# Reading a nanobody interface with a SiaC family protein

The target is a SiaC family regulatory phosphoprotein domain-containing protein from Imperialibacter, possibly a single domain of it: MEKVYIQATDYTPFVYFDPSTGLIELKGNSNPANSNSFYQKFIVELDEYVTHESGGLTANLSFHYFNTSSSKCIFNMLKKLHKMQEAGRCVTINWYYLEEDEEMREVGEDFSDILHMNFNFITIAA

The starting binder is a nanobody (VHH): DVQLVESGGGLVQPGGSLRLSCAASGRTFSRYAMGWFRQAPGKAREFVVAISNDGDTDDAVSLEGRFTISRDNAKNTVYLQINSLRPEDTAVYYCASTRRLLWFAIRNGGYVDYWGQGTLVTVSS

Predicted structure:
Amino acid sequence: MEKVYIQATDYTPFVYFDPSTGLIELKGNSNPANSNSFYQKFIVELDEYVTHESGGLTANLSFHYFNTSSSKCIFNMLKKLHKMQEAGRCVTINWYYLEEDEEMREVGEDFSDILHMNFNFITIAA
Amino acid sequence: DVQLVESGGGLVQPGGSLRLSCAASGRTFSRYAMGWFRQAPGKAREFVVAISNDGDTDDAVSLEGRFTISRDNAKNTVYLQINSLRPEDTAVYYCASTRRLLWFAIRNGGYVDYWGQGTLVTVSS
Repeated sequence: MEKVYIQATDYTPFVYFDPSTGLIELKGNSNPANSNSFYQKFIVELDEYVTHESGGLTANLSFHYFNTSSSKCIFNMLKKLHKMQEAGRCVTINWYYLEEDEEMREVGEDFSDILHMNFNFITIAA
Repeated sequence: DVQLVESGGGLVQPGGSLRLSCAASGRTFSRYAMGWFRQAPGKAREFVVAISNDGDTDDAVSLEGRFTISRDNAKNTVYLQINSLRPEDTAVYYCASTRRLLWFAIRNGGYVDYWGQGTLVTVSS
């Protein structure tokens, strides 16, 4: 397992995964030309962590926007975290959103409902 | 205040093909993901296939690609092409819609905003 670090652009988010501390951070806008290709390295390393380690994981998710193809990639990531949680590992999901962004709050609530996972919903002041 | 009206159902022979249509009224169709479900006599309603507002699709693996969804945003219509029809495909077919970003969750039925009234497809020799 290797650390993943992808710097944000105008169209793609910051992506950080540190397997040594069990930390995921996704931040910014997700509108890549090919969402599967963009997230592939991160998903591969996360799969290896889920399979070969026993530690927990904290995910800090702070999107301003993501398109429908990114939503499937994010959902698949969260499914892996849900499987970790079902296996008794400690999983913490922090969903950050701007106070006035009701749509982003609703998206987080939809993920939480669909996956039957508890999220911490944290506002960011404008 | 969105109405979904299915059409195109009927009696077909095994091995045949059929195209169902779902016409939407009311709100802007292009913002909605659409899906097809079916309910055979005495069975629970089951997911068939869905399409996002921008054309990405999600289908039930057990149907082996025989069911293809498409949409025409200019006509506010979604279509279901059913190929290689089998007797077990006999069911009432329902159109469904959702405005949620997580459109693929429509397969669970819990995120459907609007349902149509259904169109009957009967497959018999």

The site on the target includes loop residues Y65, F66 and N67 and helical residues T68, S69, S71, K72, F75, E103, V107, D110, F111, D113 and I114. Numbering runs sequentially along each chain and follows no antibody scheme.

All structures here are predicted, and the binding outcomes are computed from them rather than measured. Each mutant carries one mutation in the binder and is compared with the template, the best design up to that point. The starting nanobody has no reliable predicted placement on the target.

## The starting CDR2 and CDR3 loops

How does N53P, in CDR2, compare with the starting nanobody?

Result: It ranks about the same and is not kept. Proline restricts the backbone, but the model cannot place the binder reliably with either residue, so there are no contacts to interpret.

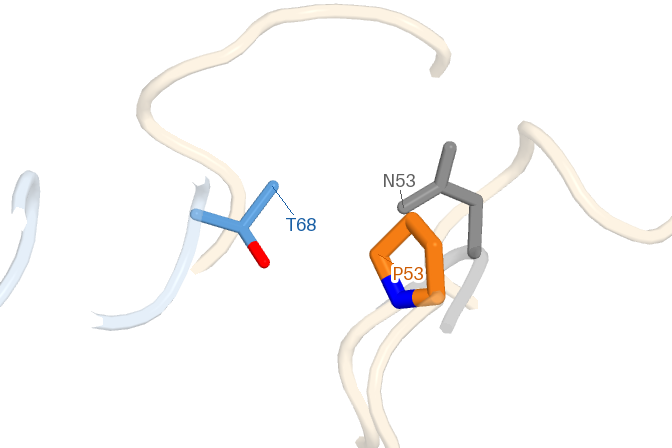
Close-up of N53P with target T68, showing the old side chain in gray, the new one in orange and the target in blue. Dashes in these pictures mark polar contacts in a single prediction; the description keeps to bonds found in a majority of the models.

What does L102Q do in CDR3?

Result: The mutant is less likely to bind, by the model, and L102 stays. A polar amide replaces a hydrophobic side chain. This may remove useful nonpolar surface, though neither design has a pose dependable enough to show it.

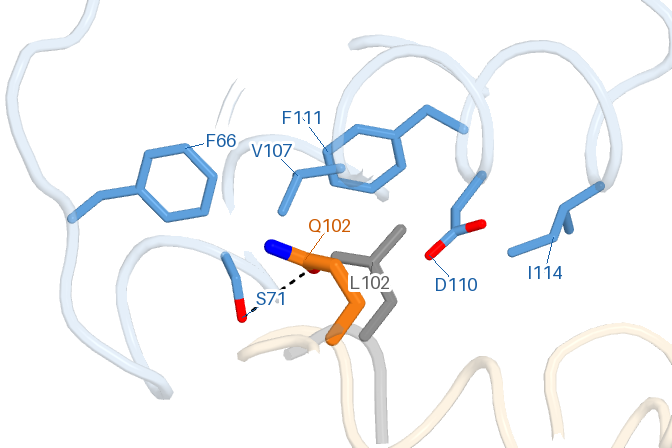
Close-up of L102Q with target F66, S71, V107, D110, F111 and I114.

How does the neighboring CDR3 mutation W103P fare?

Result: It ranks worse and is dropped. Proline removes the large indole ring and constrains the loop. With the pose still uncertain, the two effects cannot be separated.

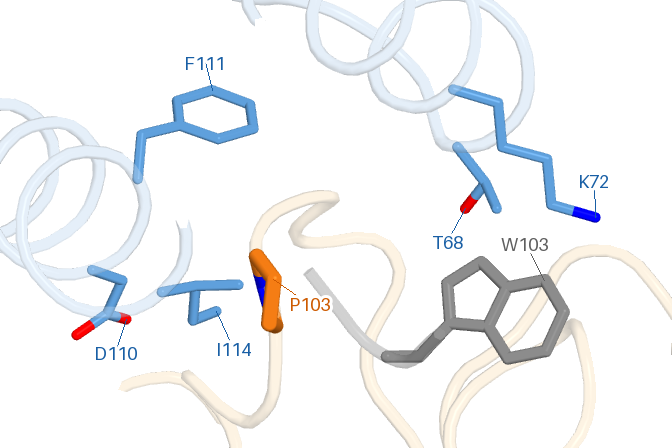
Close-up of W103P with target T68, K72, D110, F111 and I114.

What happens with W103A?

Result: This mutant is expected to be a weaker binder and is set aside. Its placement is also unresolved. Alanine lacks proline's backbone constraint, so losing the indole looks like the shared problem.

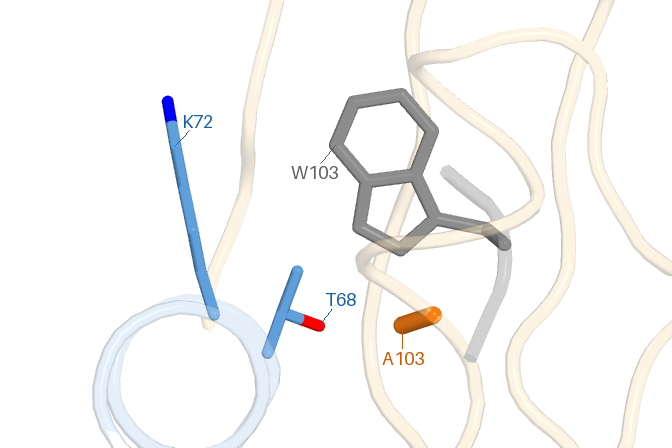
Close-up of W103A with target T68 and K72.

And with W103R?

Result: It ranks worse, so W103 remains. Arginine is large and can donate hydrogen bonds, but it is flexible and charged. No dependable pose emerges, and the ranking suggests that bulk alone cannot replace tryptophan.

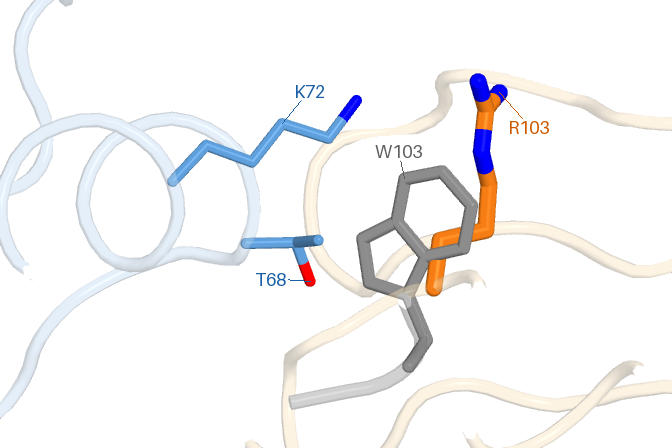
Close-up of W103R with target T68 and K72.

## CDR2 and the target's Y65 to S69 stretch

What is the effect of D54Q in CDR2?

Result: The mutant ranks far better and becomes the template. The binder now takes a well-defined position. Its Q54 hydrogen-bonds to target Y65 and T68, including the T68 backbone, and rests against T68. Glutamine is longer than aspartate, uncharged, and able to donate as well as accept hydrogen bonds, which probably suits this polar patch.

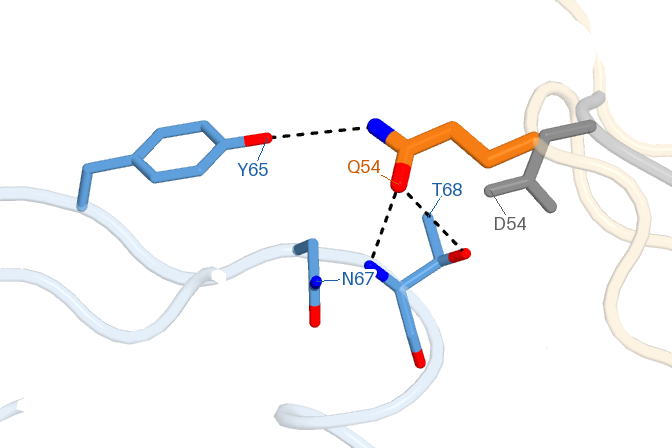
Close-up of D54Q with target Y65, N67 and T68.

How does D56P, further along CDR2, compare with this template?

Result: A far weaker binder is expected, and the mutation is discarded. Binder D56 hydrogen-bonds to target T68 and to the backbone of S69, while also lying against S69. Proline still touches S69 but loses the hydrogen bonds, having no polar side chain to make them.

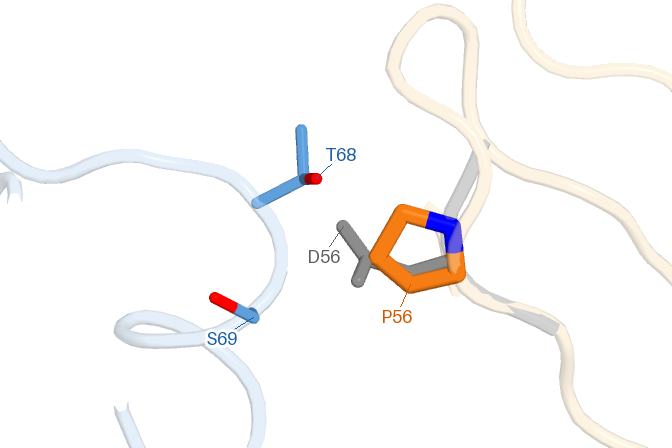
Close-up of D56P with target T68 and S69.

What about D56G?

Result: By the model it is far less likely to bind, and D56 stays. Without a side chain here, the binder no longer has a reliable pose. Rigid proline and flexible glycine both fare badly, which points to the missing carboxylate as the likely cause.

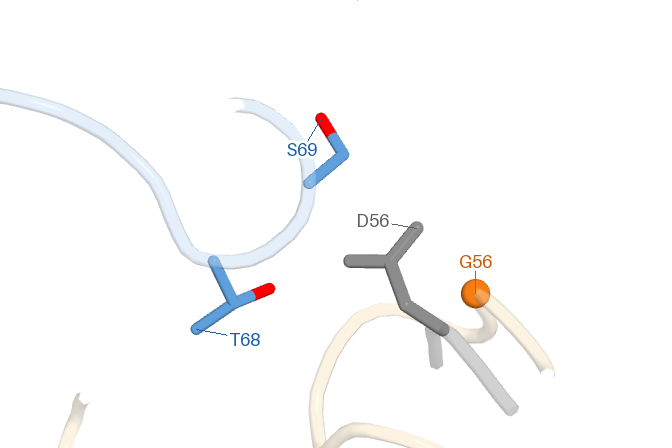
Close-up of D56G with target T68 and S69.

## CDR3 and the target's helical face

How does N108I in CDR3 affect the prediction?

Result: The mutant ranks better and is the new template, carrying D54Q and N108I. Binder N108 makes no consistent contact with the target, whereas isoleucine settles against target I114. Pairing these hydrophobic side chains plausibly extends the buried surface.

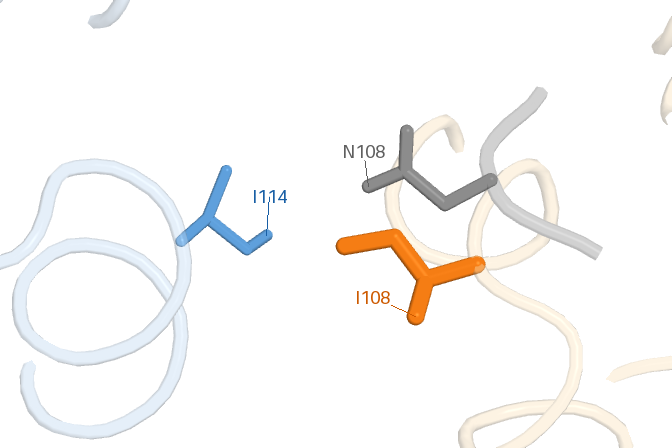
Close-up of N108I with target I114.

What follows from L101Q in the same loop?

Result: Predicted binding is essentially unchanged, and the template keeps L101. The leucine lies against target E103 and V107, while glutamine retains only V107. The contact with E103 therefore seems dispensable, and this position tolerates a polar residue.

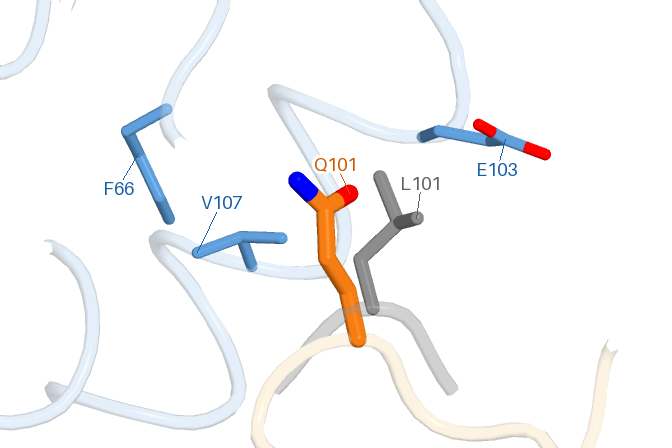
Close-up of L101Q with target F66, E103 and V107.

How does W103E fare on this template?

Result: It ranks far worse and is not carried forward. Binder W103 rests on target T68 and hydrogen-bonds to the T68 backbone and to S71. With glutamate, the model loses its settled pose. Tryptophan combines a broad, flat ring with an NH donor, and proline, alanine, arginine and glutamate all lack that combination, which may explain why each ranks lower.

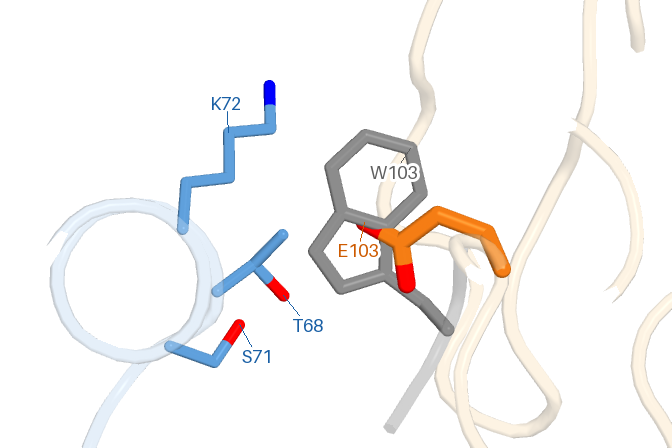
Close-up of W103E with target T68, S71 and K72.

What does R100L do in CDR3?

Result: The mutant is expected to be a weaker binder, so R100 is retained. The arginine forms salt bridges with target E106 and D110 and also leans on D110. Leucine keeps the nonpolar contact with D110 but cannot pair with either charge. Binder L102 gains contact with target I114, apparently too little to compensate.

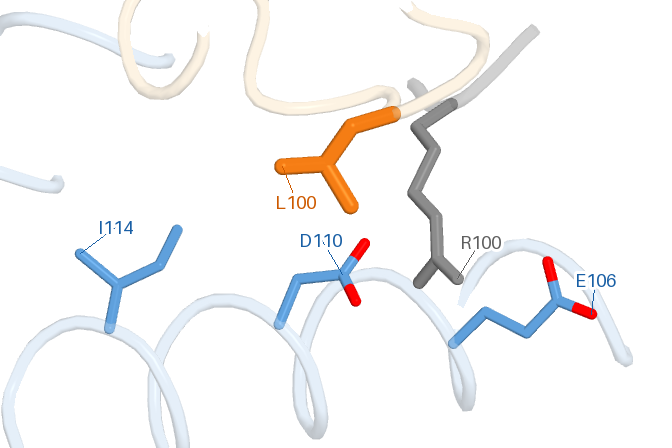
Close-up of R100L with target E106, D110 and I114.

## Both loops across the site

How does T57R in CDR2 compare?

Result: The ranking hardly moves, and the template is unchanged. Binder T57 hydrogen-bonds through its backbone to target K72, whereas R57 only grazes that lysine. The similar outcome suggests that this bond contributes little.

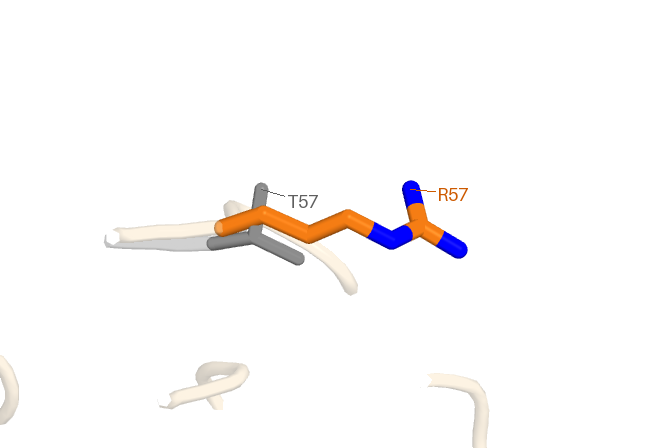
Close-up of T57R, with no target residue near enough to be drawn.

What happens with L102H in CDR3?

Result: The model finds it far less likely to bind, and L102 stays. Leucine nestles against target D110 and F111. Histidine still touches D110 and adds a hydrogen bond to it, but gives up F111. Nearby, binder R100 stops pressing against target D110, and binder L101 loses target E103. Together with L102Q, this suggests that the position needs hydrophobic packing, for which a new hydrogen bond is a poor exchange.

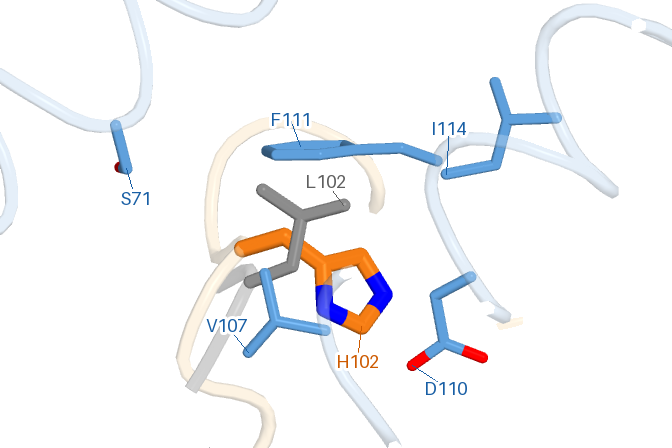
Close-up of L102H with target S71, V107, D110, F111 and I114.

What is the effect of A105L in CDR3?

Result: A stronger binder is expected, and A105L joins D54Q and N108I in the template. Alanine only just reaches target I114, while the longer leucine sits firmly against it. As with N108I, added hydrophobic contact at I114 is the likely reason.

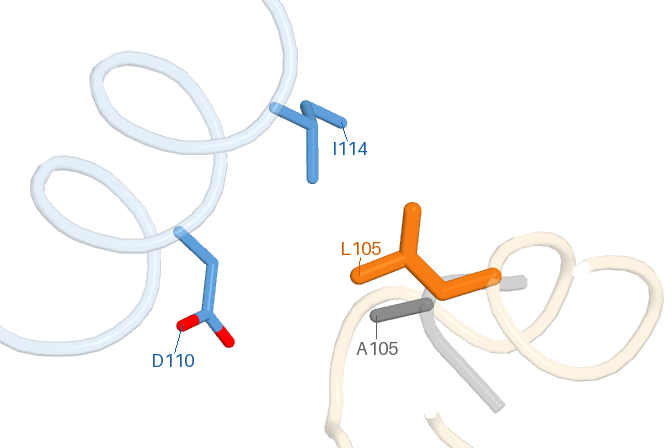
Close-up of A105L with target D110 and I114.

How does G109E, also in CDR3, fare?

Result: It ranks better and is added to the template. Neither glycine nor glutamate makes a lasting contact with the target, so direct contacts do not explain the gain. Binder W103 regains its hydrogen bond to target S71, which comes and goes between templates. An indirect effect on the loop's shape is possible but unproven.

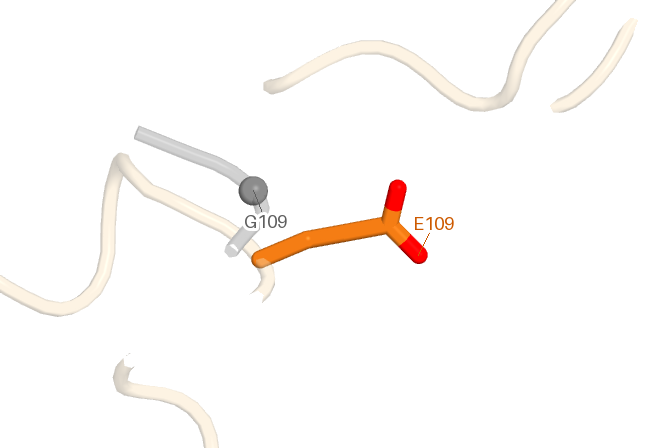
Close-up of G109E, with no target residue near enough to be drawn.

What does Q54S do in CDR2?

Result: The mutant ranks far worse, and Q54 remains. In this template, glutamine hydrogen-bonds to target Y65, T68 and the T68 backbone, and fits against N67 and T68. Serine keeps only a hydrogen bond to T68, and binder W103 loses its bond to target S71. Serine and the original aspartate are both polar but shorter than glutamine, so reach probably matters here.

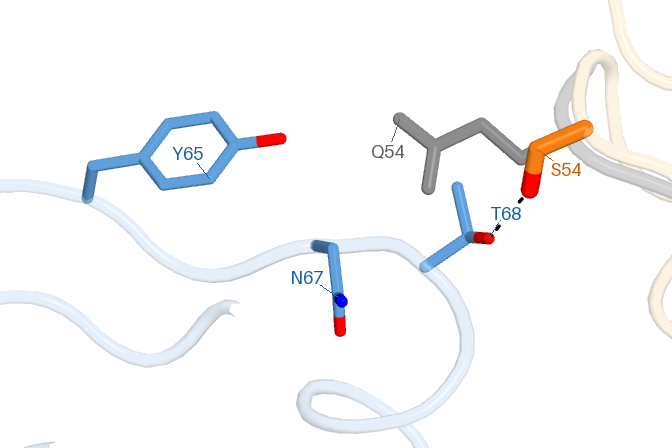
Close-up of Q54S with target Y65, N67 and T68.

## The whole interface

The best design carries D54Q, A105L, N108I and G109E. It ranks far better than the starting nanobody, and its interface is predicted with confidence.

Its sequence is: DVQLVESGGGLVQPGGSLRLSCAASGRTFSRYAMGWFRQAPGKAREFVVAISNQGDTDDAVSLEGRFTISRDNAKNTVYLQINSLRPEDTAVYYCASTRRLLWFLIRIEGYVDYWGQGTLVTVSS

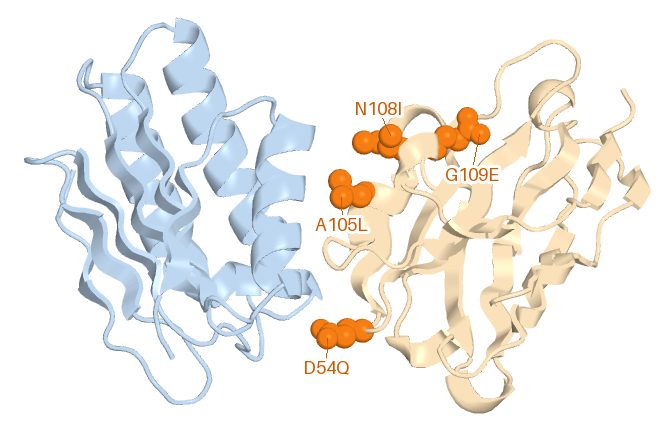
The whole final complex, with the target in pale blue, the binder in pale orange and the side chains that differ from the start as orange spheres.

## What this target wants from a binder

Around target Y65 to S69, the predictions favor well-placed hydrogen-bonding groups from CDR2: the long, neutral amide of binder Q54 and the carboxylate of D56. Binder W103 meets the same region from CDR3, laying its ring against target T68 and K72 and hydrogen-bonding to the T68 backbone and S71.

On the helical face, they favor hydrophobic side chains, with binder L102 against target V107 and F111, and binder L105 and I108 against target I114. The acidic target D110 is best matched by a positive charge, supplied by binder R100. Glutamate is preferred to glycine at binder position 109, for unclear reasons, while positions 57 and 101 tolerate the substitutions tried.

Other modelled contacts are untested by mutation. Binder S52 hydrogen-bonds to target T68, binder D58 forms a salt bridge with target K72, and binder F104 lies against target S71, K72 and F75.

The predictions argue against shortening Q54, removing the carboxylate of D56, neutralizing R100, making L102 polar or replacing W103.